Student: Which surface of the target, a DUF1318 domain-containing protein from Hyphomicrobiaceae, does this binder cover?

The target sequence is: MIPTRLFIAAAAILATTTIAAQAHSTRPIDREMDRQAASIEDGRQSGKITWREGRKLRSEQRKIYRARNRFLADGDLNGREYRRLRSMQKSAAWNIVNEKHDGWRRWKILPRVGR

The starting minibinder, 94 residues long, is: MSAFEKLKKEFVKAADKVVKGEASEEAKQELLKAMKKEANENTAKALGAEDYIDDNFGDDDKDNPDYIKAEKELVMYGSRADRLWYLIVQVQEA

Computed backbone of the complex, before any changes:
């Protein structure tokens, strides 16, 4: 049985703090940039992404980083700027997935050993 | 034949033994360590060339000798890193 005052206080704190912080904070943007950089390198180290393909993906990451810095140059992110960065990251995430899904079809790599 | 191609041939010979079950676990781990060191060194050189190109040249620089040299280095080191990681993955999966 949860006290009504505890439920109300928790809901109010969550709604006020969560909405304000997430709408204008760079933390979700920066966490996603870190995740995408790691995913690109994982693709390279598992043979799914060549250096050349990885360069295209890293170029997108650089564009997002530059847009982030441009938006922050005059203060905190507004809602429009935040949504723009998330949209760029969504597009970049699809590109990473597509490159990793196309996988090992590149036949330029040396023959397999043990055969 | 380049020094890299000679080294890669030695890695392929050792990797073949690992995949066929003809090498100790210690030999497998020593091979992986050596191949990863080479892959990481080539990755660092490819990143350096890539950063230099991205920082200093644009679309109009295709005939610039400094661009051409950096692009050649980028392709060479990136390709070496790709080939080494392809070999590493096969050894790890053995």

Tutor: It covers an arginine-rich helical surface around the target's Trp51, plus a loop near the C-terminus. The binder's second and third helices meet that surface, and its first and third reach the loop. Every structure and outcome here is a model's prediction, not a measurement.

Student: Does Leu47→Phe weaken or strengthen the binder's grip?

Tutor: Strengthens it, by prediction. In the second helix, leucine touches the target's Trp51; phenylalanine instead meets its Glu41, Arg44 and Arg58 as the pose shifts. A flat ring may suit those long side chains. This becomes the current lead.

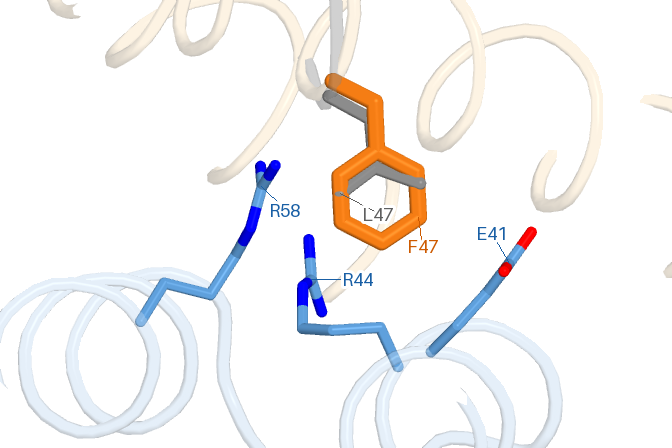
Leu47→Phe near Glu41, Arg44 and Arg58, old binder overlaid on the new pose, with the old side chain gray, the new orange and target residues blue. These views use one predicted model apiece and draw its polar contacts as dashes; the text follows the consensus of the predictions, so the two can differ.

Student: Would Trp85→Arg/Gln92→Phe be a stronger or weaker candidate?

Tutor: Far weaker, the model suggests, with no reliable placement. In the third helix, Trp85 had covered the target's Gln45, Ser46, Gly47, Trp104 and Trp107, and Gln92 touched Trp104. Arginine may be unwelcome on this positive surface, but either edit could be responsible.

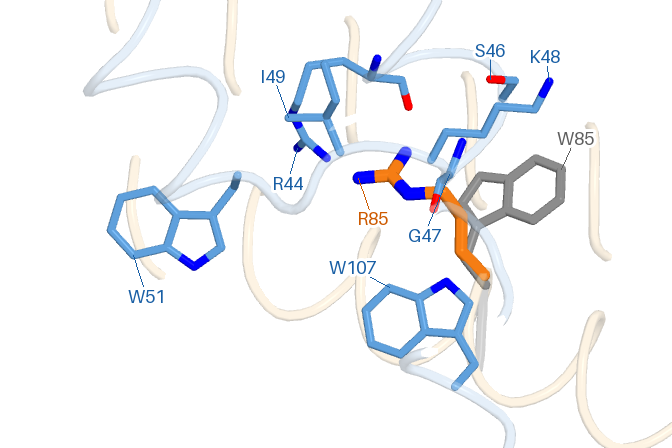
Trp85→Arg overlaid on the earlier pose, near Arg44, Ser46 and Trp107.

Student: Does Ser79→Val/Asp82→Thr make the binder less effective?

Tutor: Yes, predicted binding is much poorer and the pose uncertain. Both third-helix residues had hydrogen-bonded to the target's Trp51, Asp82 to its backbone, and Asp82 also paired with its Arg44. Valine's side chain cannot hydrogen-bond, and threonine lacks the charge.

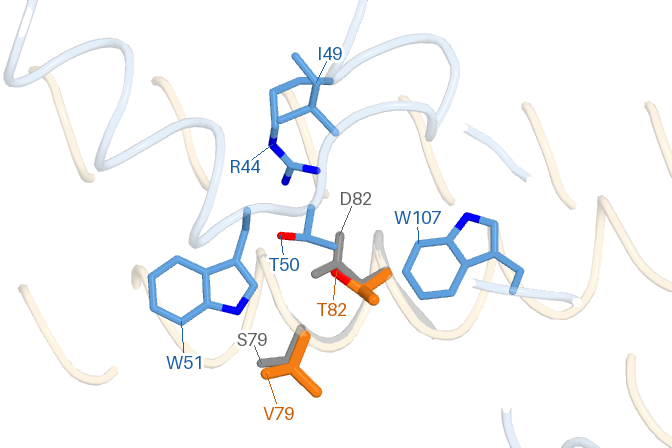
Ser79→Val/Asp82→Thr overlaid on the earlier pose, near Arg44, Thr50 and Trp51.

Student: Is binding lower or higher after Val75→Phe/Leu87→Gln/Gln90→Met?

Tutor: Lower, as computed. Along the third helix, position 75 trades the target's Trp51 for Arg52, and position 87 loses a faint touch on Val113. Methionine drops Gln90's hydrogen bond to the target's Trp107 backbone, a plausible cost.

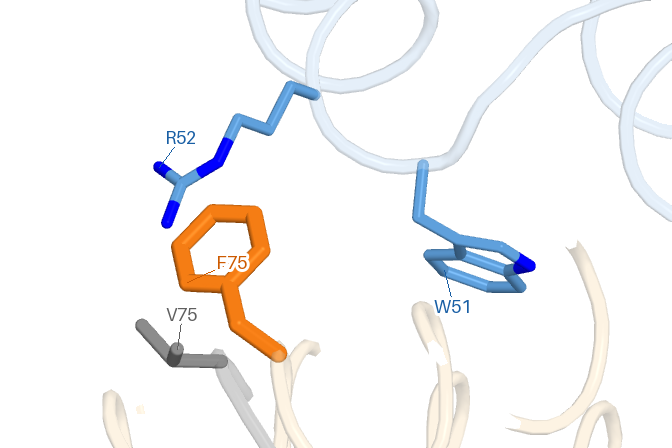
Val75→Phe beside Trp51 and Arg52.

Student: How would you describe the impact of Phe47→Tyr/Gln90→Leu?

Tutor: Negative, the prediction says. The pose shifts, and tyrosine hydrogen-bonds to the target's Glu41 and meets Trp51, but leaves Arg44. Leucine only grazes the loop, again without Gln90's hydrogen bond, hinting that the amide matters.

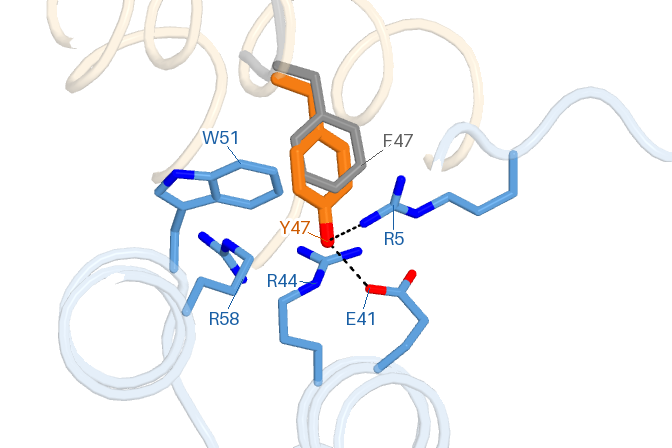
Phe47→Tyr near Glu41, Trp51 and Arg58, old binder overlaid on the new pose.

Student: If we swap in Phe47→Trp/Glu50→Lys/Asp51→Glu, does the binder hold on differently?

Tutor: Yes, it is predicted to lose hold badly, with no dependable pose. In the second helix, Glu50 had formed salt bridges with the target's Arg55 and Arg58, and the binder's Asp51 with Arg58. Lysine would probably repel them, though the larger ring and longer acid could also contribute.

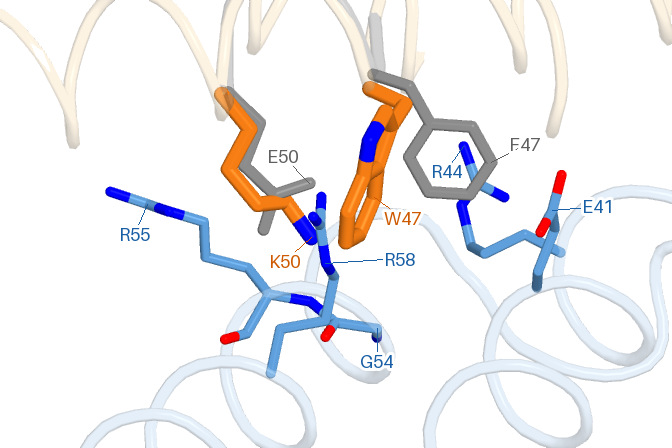
Phe47→Trp/Glu50→Lys overlaid on the earlier pose, near Arg44, Arg55 and Arg58.

Student: Does Val75→Asp/Tyr86→Gln loosen or tighten the grip?

Tutor: Tightens it, in the model. Position 75 exchanges contact with the target's Trp51 for a salt bridge to Arg52. Glutamine keeps touching the target's Leu110 but gives up tyrosine's hydrogen bonds to the loop backbone. Salt bridges to Arg55 are lost too, so the contacts only partly explain the gain. Both edits join the current lead.

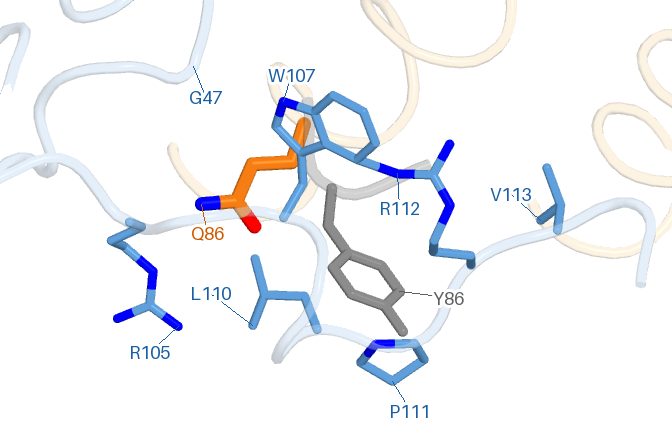
Tyr86→Gln near Trp107, Leu110 and Pro111.

Student: Would Lys8→Phe/Asp54→Leu/Trp85→Tyr be stronger or weaker?

Tutor: Stronger, the prediction suggests. Position 8, in the first helix, makes no lasting target contact either way. Leu54, in the second, rests against the target's Arg62 instead of forming a salt bridge. Tyr85 keeps the target's Gln45 and adds Arg44. No single edit can take the credit, and all three enter the current lead.

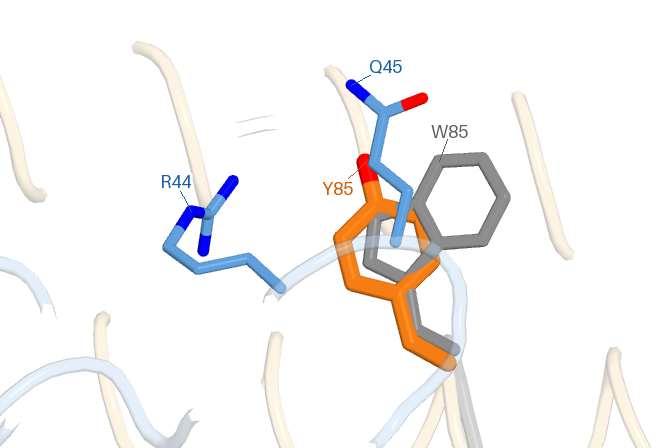
Trp85→Tyr beside Arg44 and Gln45.

Student: Is the binder less effective with Tyr85→Asp/Gln90→Lys?

Tutor: Yes, far less, as modelled. Aspartate gains a salt bridge to the target's Arg44 but sacrifices the ring. Lysine abandons the loop, where Gln90 now bonds to the backbone of the target's Pro111 and Val113. The new charge pair apparently cannot compensate.

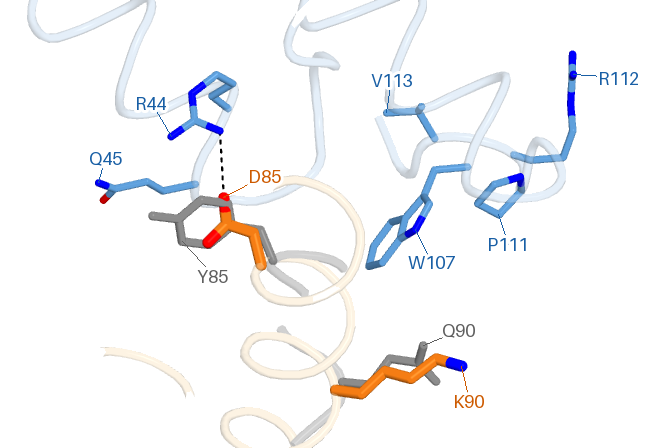
Tyr85→Asp/Gln90→Lys near Arg44, Gln45, Pro111 and Val113.

Student: Does binding fall or rise after Lys20→Tyr/Glu71→Lys?

Tutor: Predicted binding falls sharply. Tyr20, in the first helix, leaves the target's Gly114 for Arg112 and Arg115, and the binder's Asp16 and Val19 lose their loop contacts as the pose shifts. Lys71, in the third helix, replaces a salt bridge to the target's Arg55 with likely repulsion.

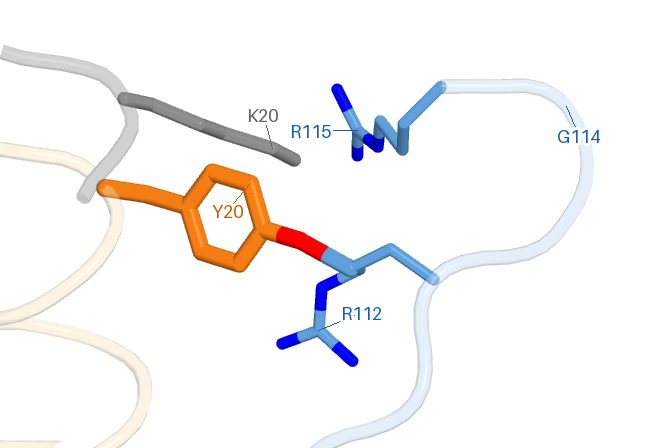
Lys20→Tyr near Arg112, Gly114 and Arg115.

Student: What is the impact of Asp82→Pro?

Tutor: Strongly negative, by prediction, leaving no trustworthy pose. Aspartate sits against the target's Thr50 and bonds to the Trp51 backbone. Proline cannot reproduce that bond and may also distort the helix.

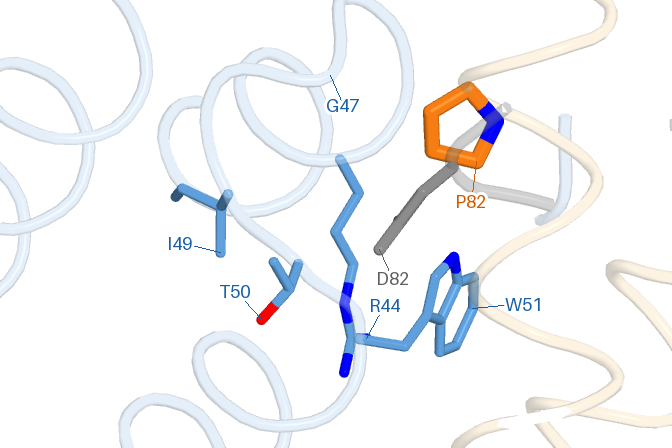
Asp82→Pro near Thr50 and Trp51.

Student: With Asp16→Glu/Ile68→Gln, does the binder hold on differently?

Tutor: Not really; the computed hold is about the same. The longer acid loses the hydrogen bond to the target's Gly114 backbone and merely brushes Val113, so that bond seems dispensable. Third-helix position 68 stays clear of the target. The current lead stands.

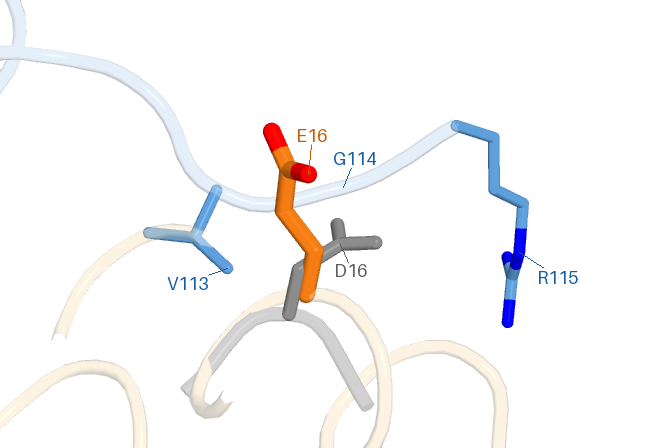
Asp16→Glu near Val113 and Gly114.

Student: Does Glu50→Gln/Leu74→Arg/Arg83→Lys weaken or strengthen the grip?

Tutor: Weakens it greatly, in the model. Gln50 loses the salt bridge to the target's Arg58 and the hydrogen bond to Trp51. In the third helix, Arg74 keeps leucine's contacts but brings positive charge beside the target's Arg55, while Lys83 newly skims Leu110. Poorer charge matching is a likely cause.

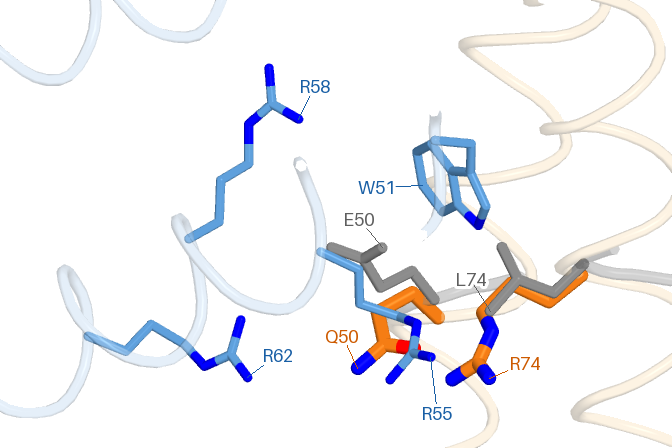
Glu50→Gln/Leu74→Arg near Trp51, Arg55 and Arg58.

Student: Would Asp16→His/Ala46→Met make a stronger or weaker candidate?

Tutor: Neither; it is predicted to be about equivalent. Histidine trades the bond to the target's Gly114 for contact with Val113, again suggesting tolerance. Second-helix position 46 switches from the target's Trp51 to Arg44. Neither edit is kept.

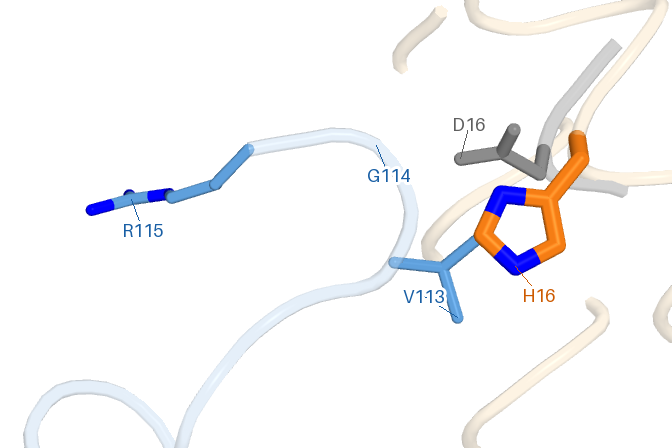
Asp16→His near Val113 and Gly114.

Student: Does Val19→Tyr/Ala46→Tyr/Asp75→His leave the binder less effective?

Tutor: Yes, much less by prediction, and its placement is unclear. Val19 had touched the target's Val113 and Gly114, and Ala46 its Trp51; tyrosines may crowd those spots. Histidine also removes the acid facing the target's Arg52.

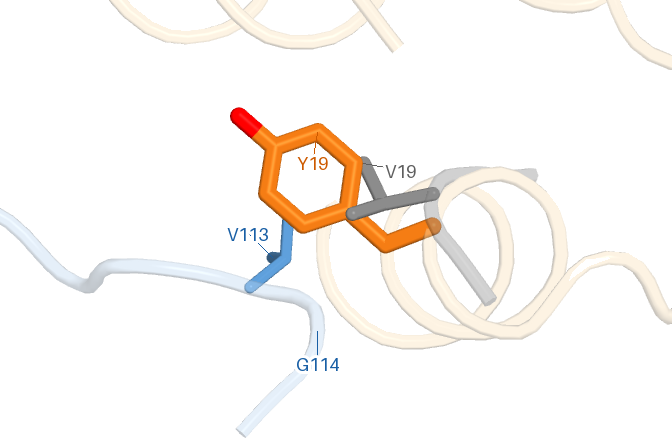
Val19→Tyr overlaid on the earlier pose, near Val113 and Gly114.

Student: Is binding lower or higher after Glu50→Phe?

Tutor: Much lower, as computed. The ring lies against the target's Arg55, Arg58 and Ser59, but cannot make glutamate's salt bridge or hydrogen bond. New salt bridges elsewhere do not rescue it. This lone edit supports a need for the acid, as the lysine and glutamine variants hinted.

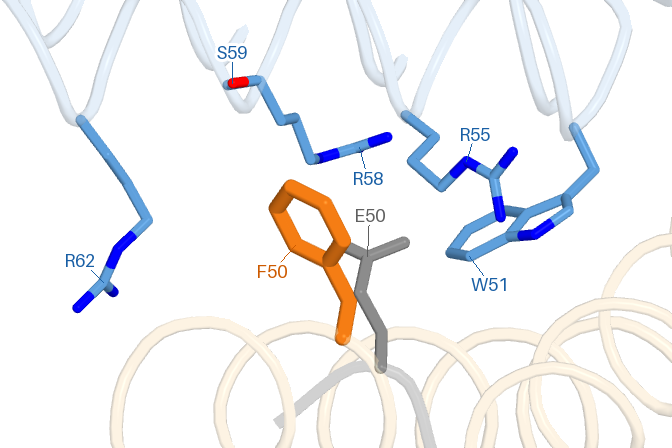
Glu50→Phe near Trp51, Arg55, Arg58 and Ser59.

Student: How does Phe8→Arg/Lys20→Arg/Asp82→Val affect binding?

Tutor: Very negatively, the model suggests, with no convincing pose. Phe8 had no stable target contact, and Lys20 touched the target's Gly114. Valine cannot make Asp82's bond to the target's Trp51 backbone, though the arginines may share the blame.

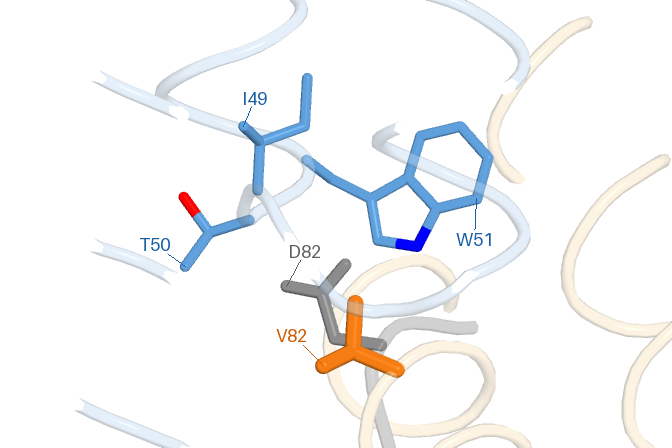
Asp82→Val near Ile49, Thr50 and Trp51.

Student: If we swap in Asp75→Tyr/Asp82→Met/Tyr85→Glu, does the hold change?

Tutor: Yes, the predicted hold is far poorer, and no pose is credible. The edits remove the acid facing the target's Arg52, the one bonding to its Trp51 backbone, and the ring against Arg44 and Gln45. Their effects cannot be separated.

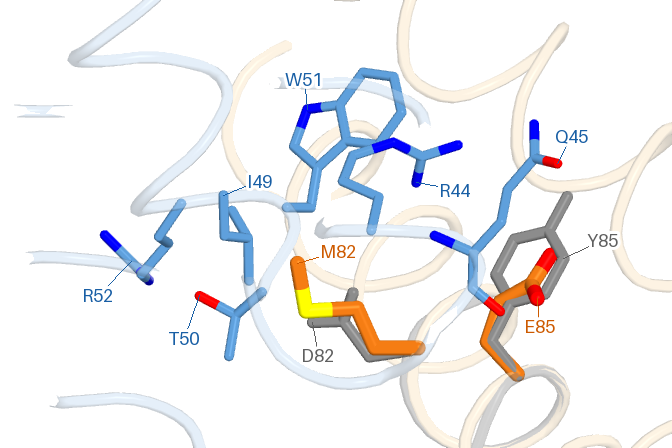
Asp82→Met/Tyr85→Glu overlaid on the earlier pose, near Arg44, Gln45 and Trp51.

Student: Which design comes out best?

Tutor: The one carrying Lys8→Phe/Leu47→Phe/Asp54→Leu/Val75→Asp/Trp85→Tyr/Tyr86→Gln. Its predicted binding is far better than the start's, and its interface is modelled with confidence.

Its sequence is: MSAFEKLFKEFVKAADKVVKGEASEEAKQELLKAMKKEANENTAKAFGAEDYILDNFGDDDKDNPDYIKAEKELDMYGSRADRLYQLIVQVQEA

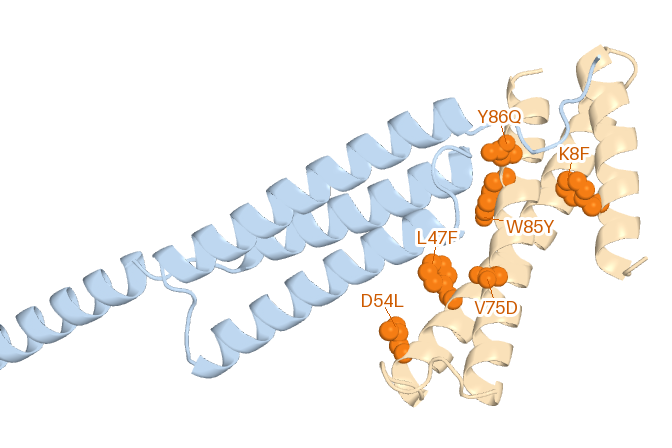
The final complex, target pale blue and binder pale orange, with side chains that differ from the start as orange spheres.

Student: So what does this target want from a binder?

Tutor: The predictions favor acids and rings around the target's Trp51 and its neighboring arginines. The best-supported binder positions are Glu50, facing the target's Trp51 and Arg58; Asp82, bonding to the Trp51 backbone; and Phe47, against Glu41, Trp51 and Arg58.

Evidence from combined edits also favors acids at binder positions 71 and 75, facing the target's Arg55 and Arg52, an aromatic at 85 against Arg44 and Gln45, and glutamine at 90 for the loop backbone. Binder position 16 appears tolerant.

The predictions argue against replacing Glu50, Asp82 or Gln90, and against positive charge at binder positions 50, 71 or 74, close to the target's arginines.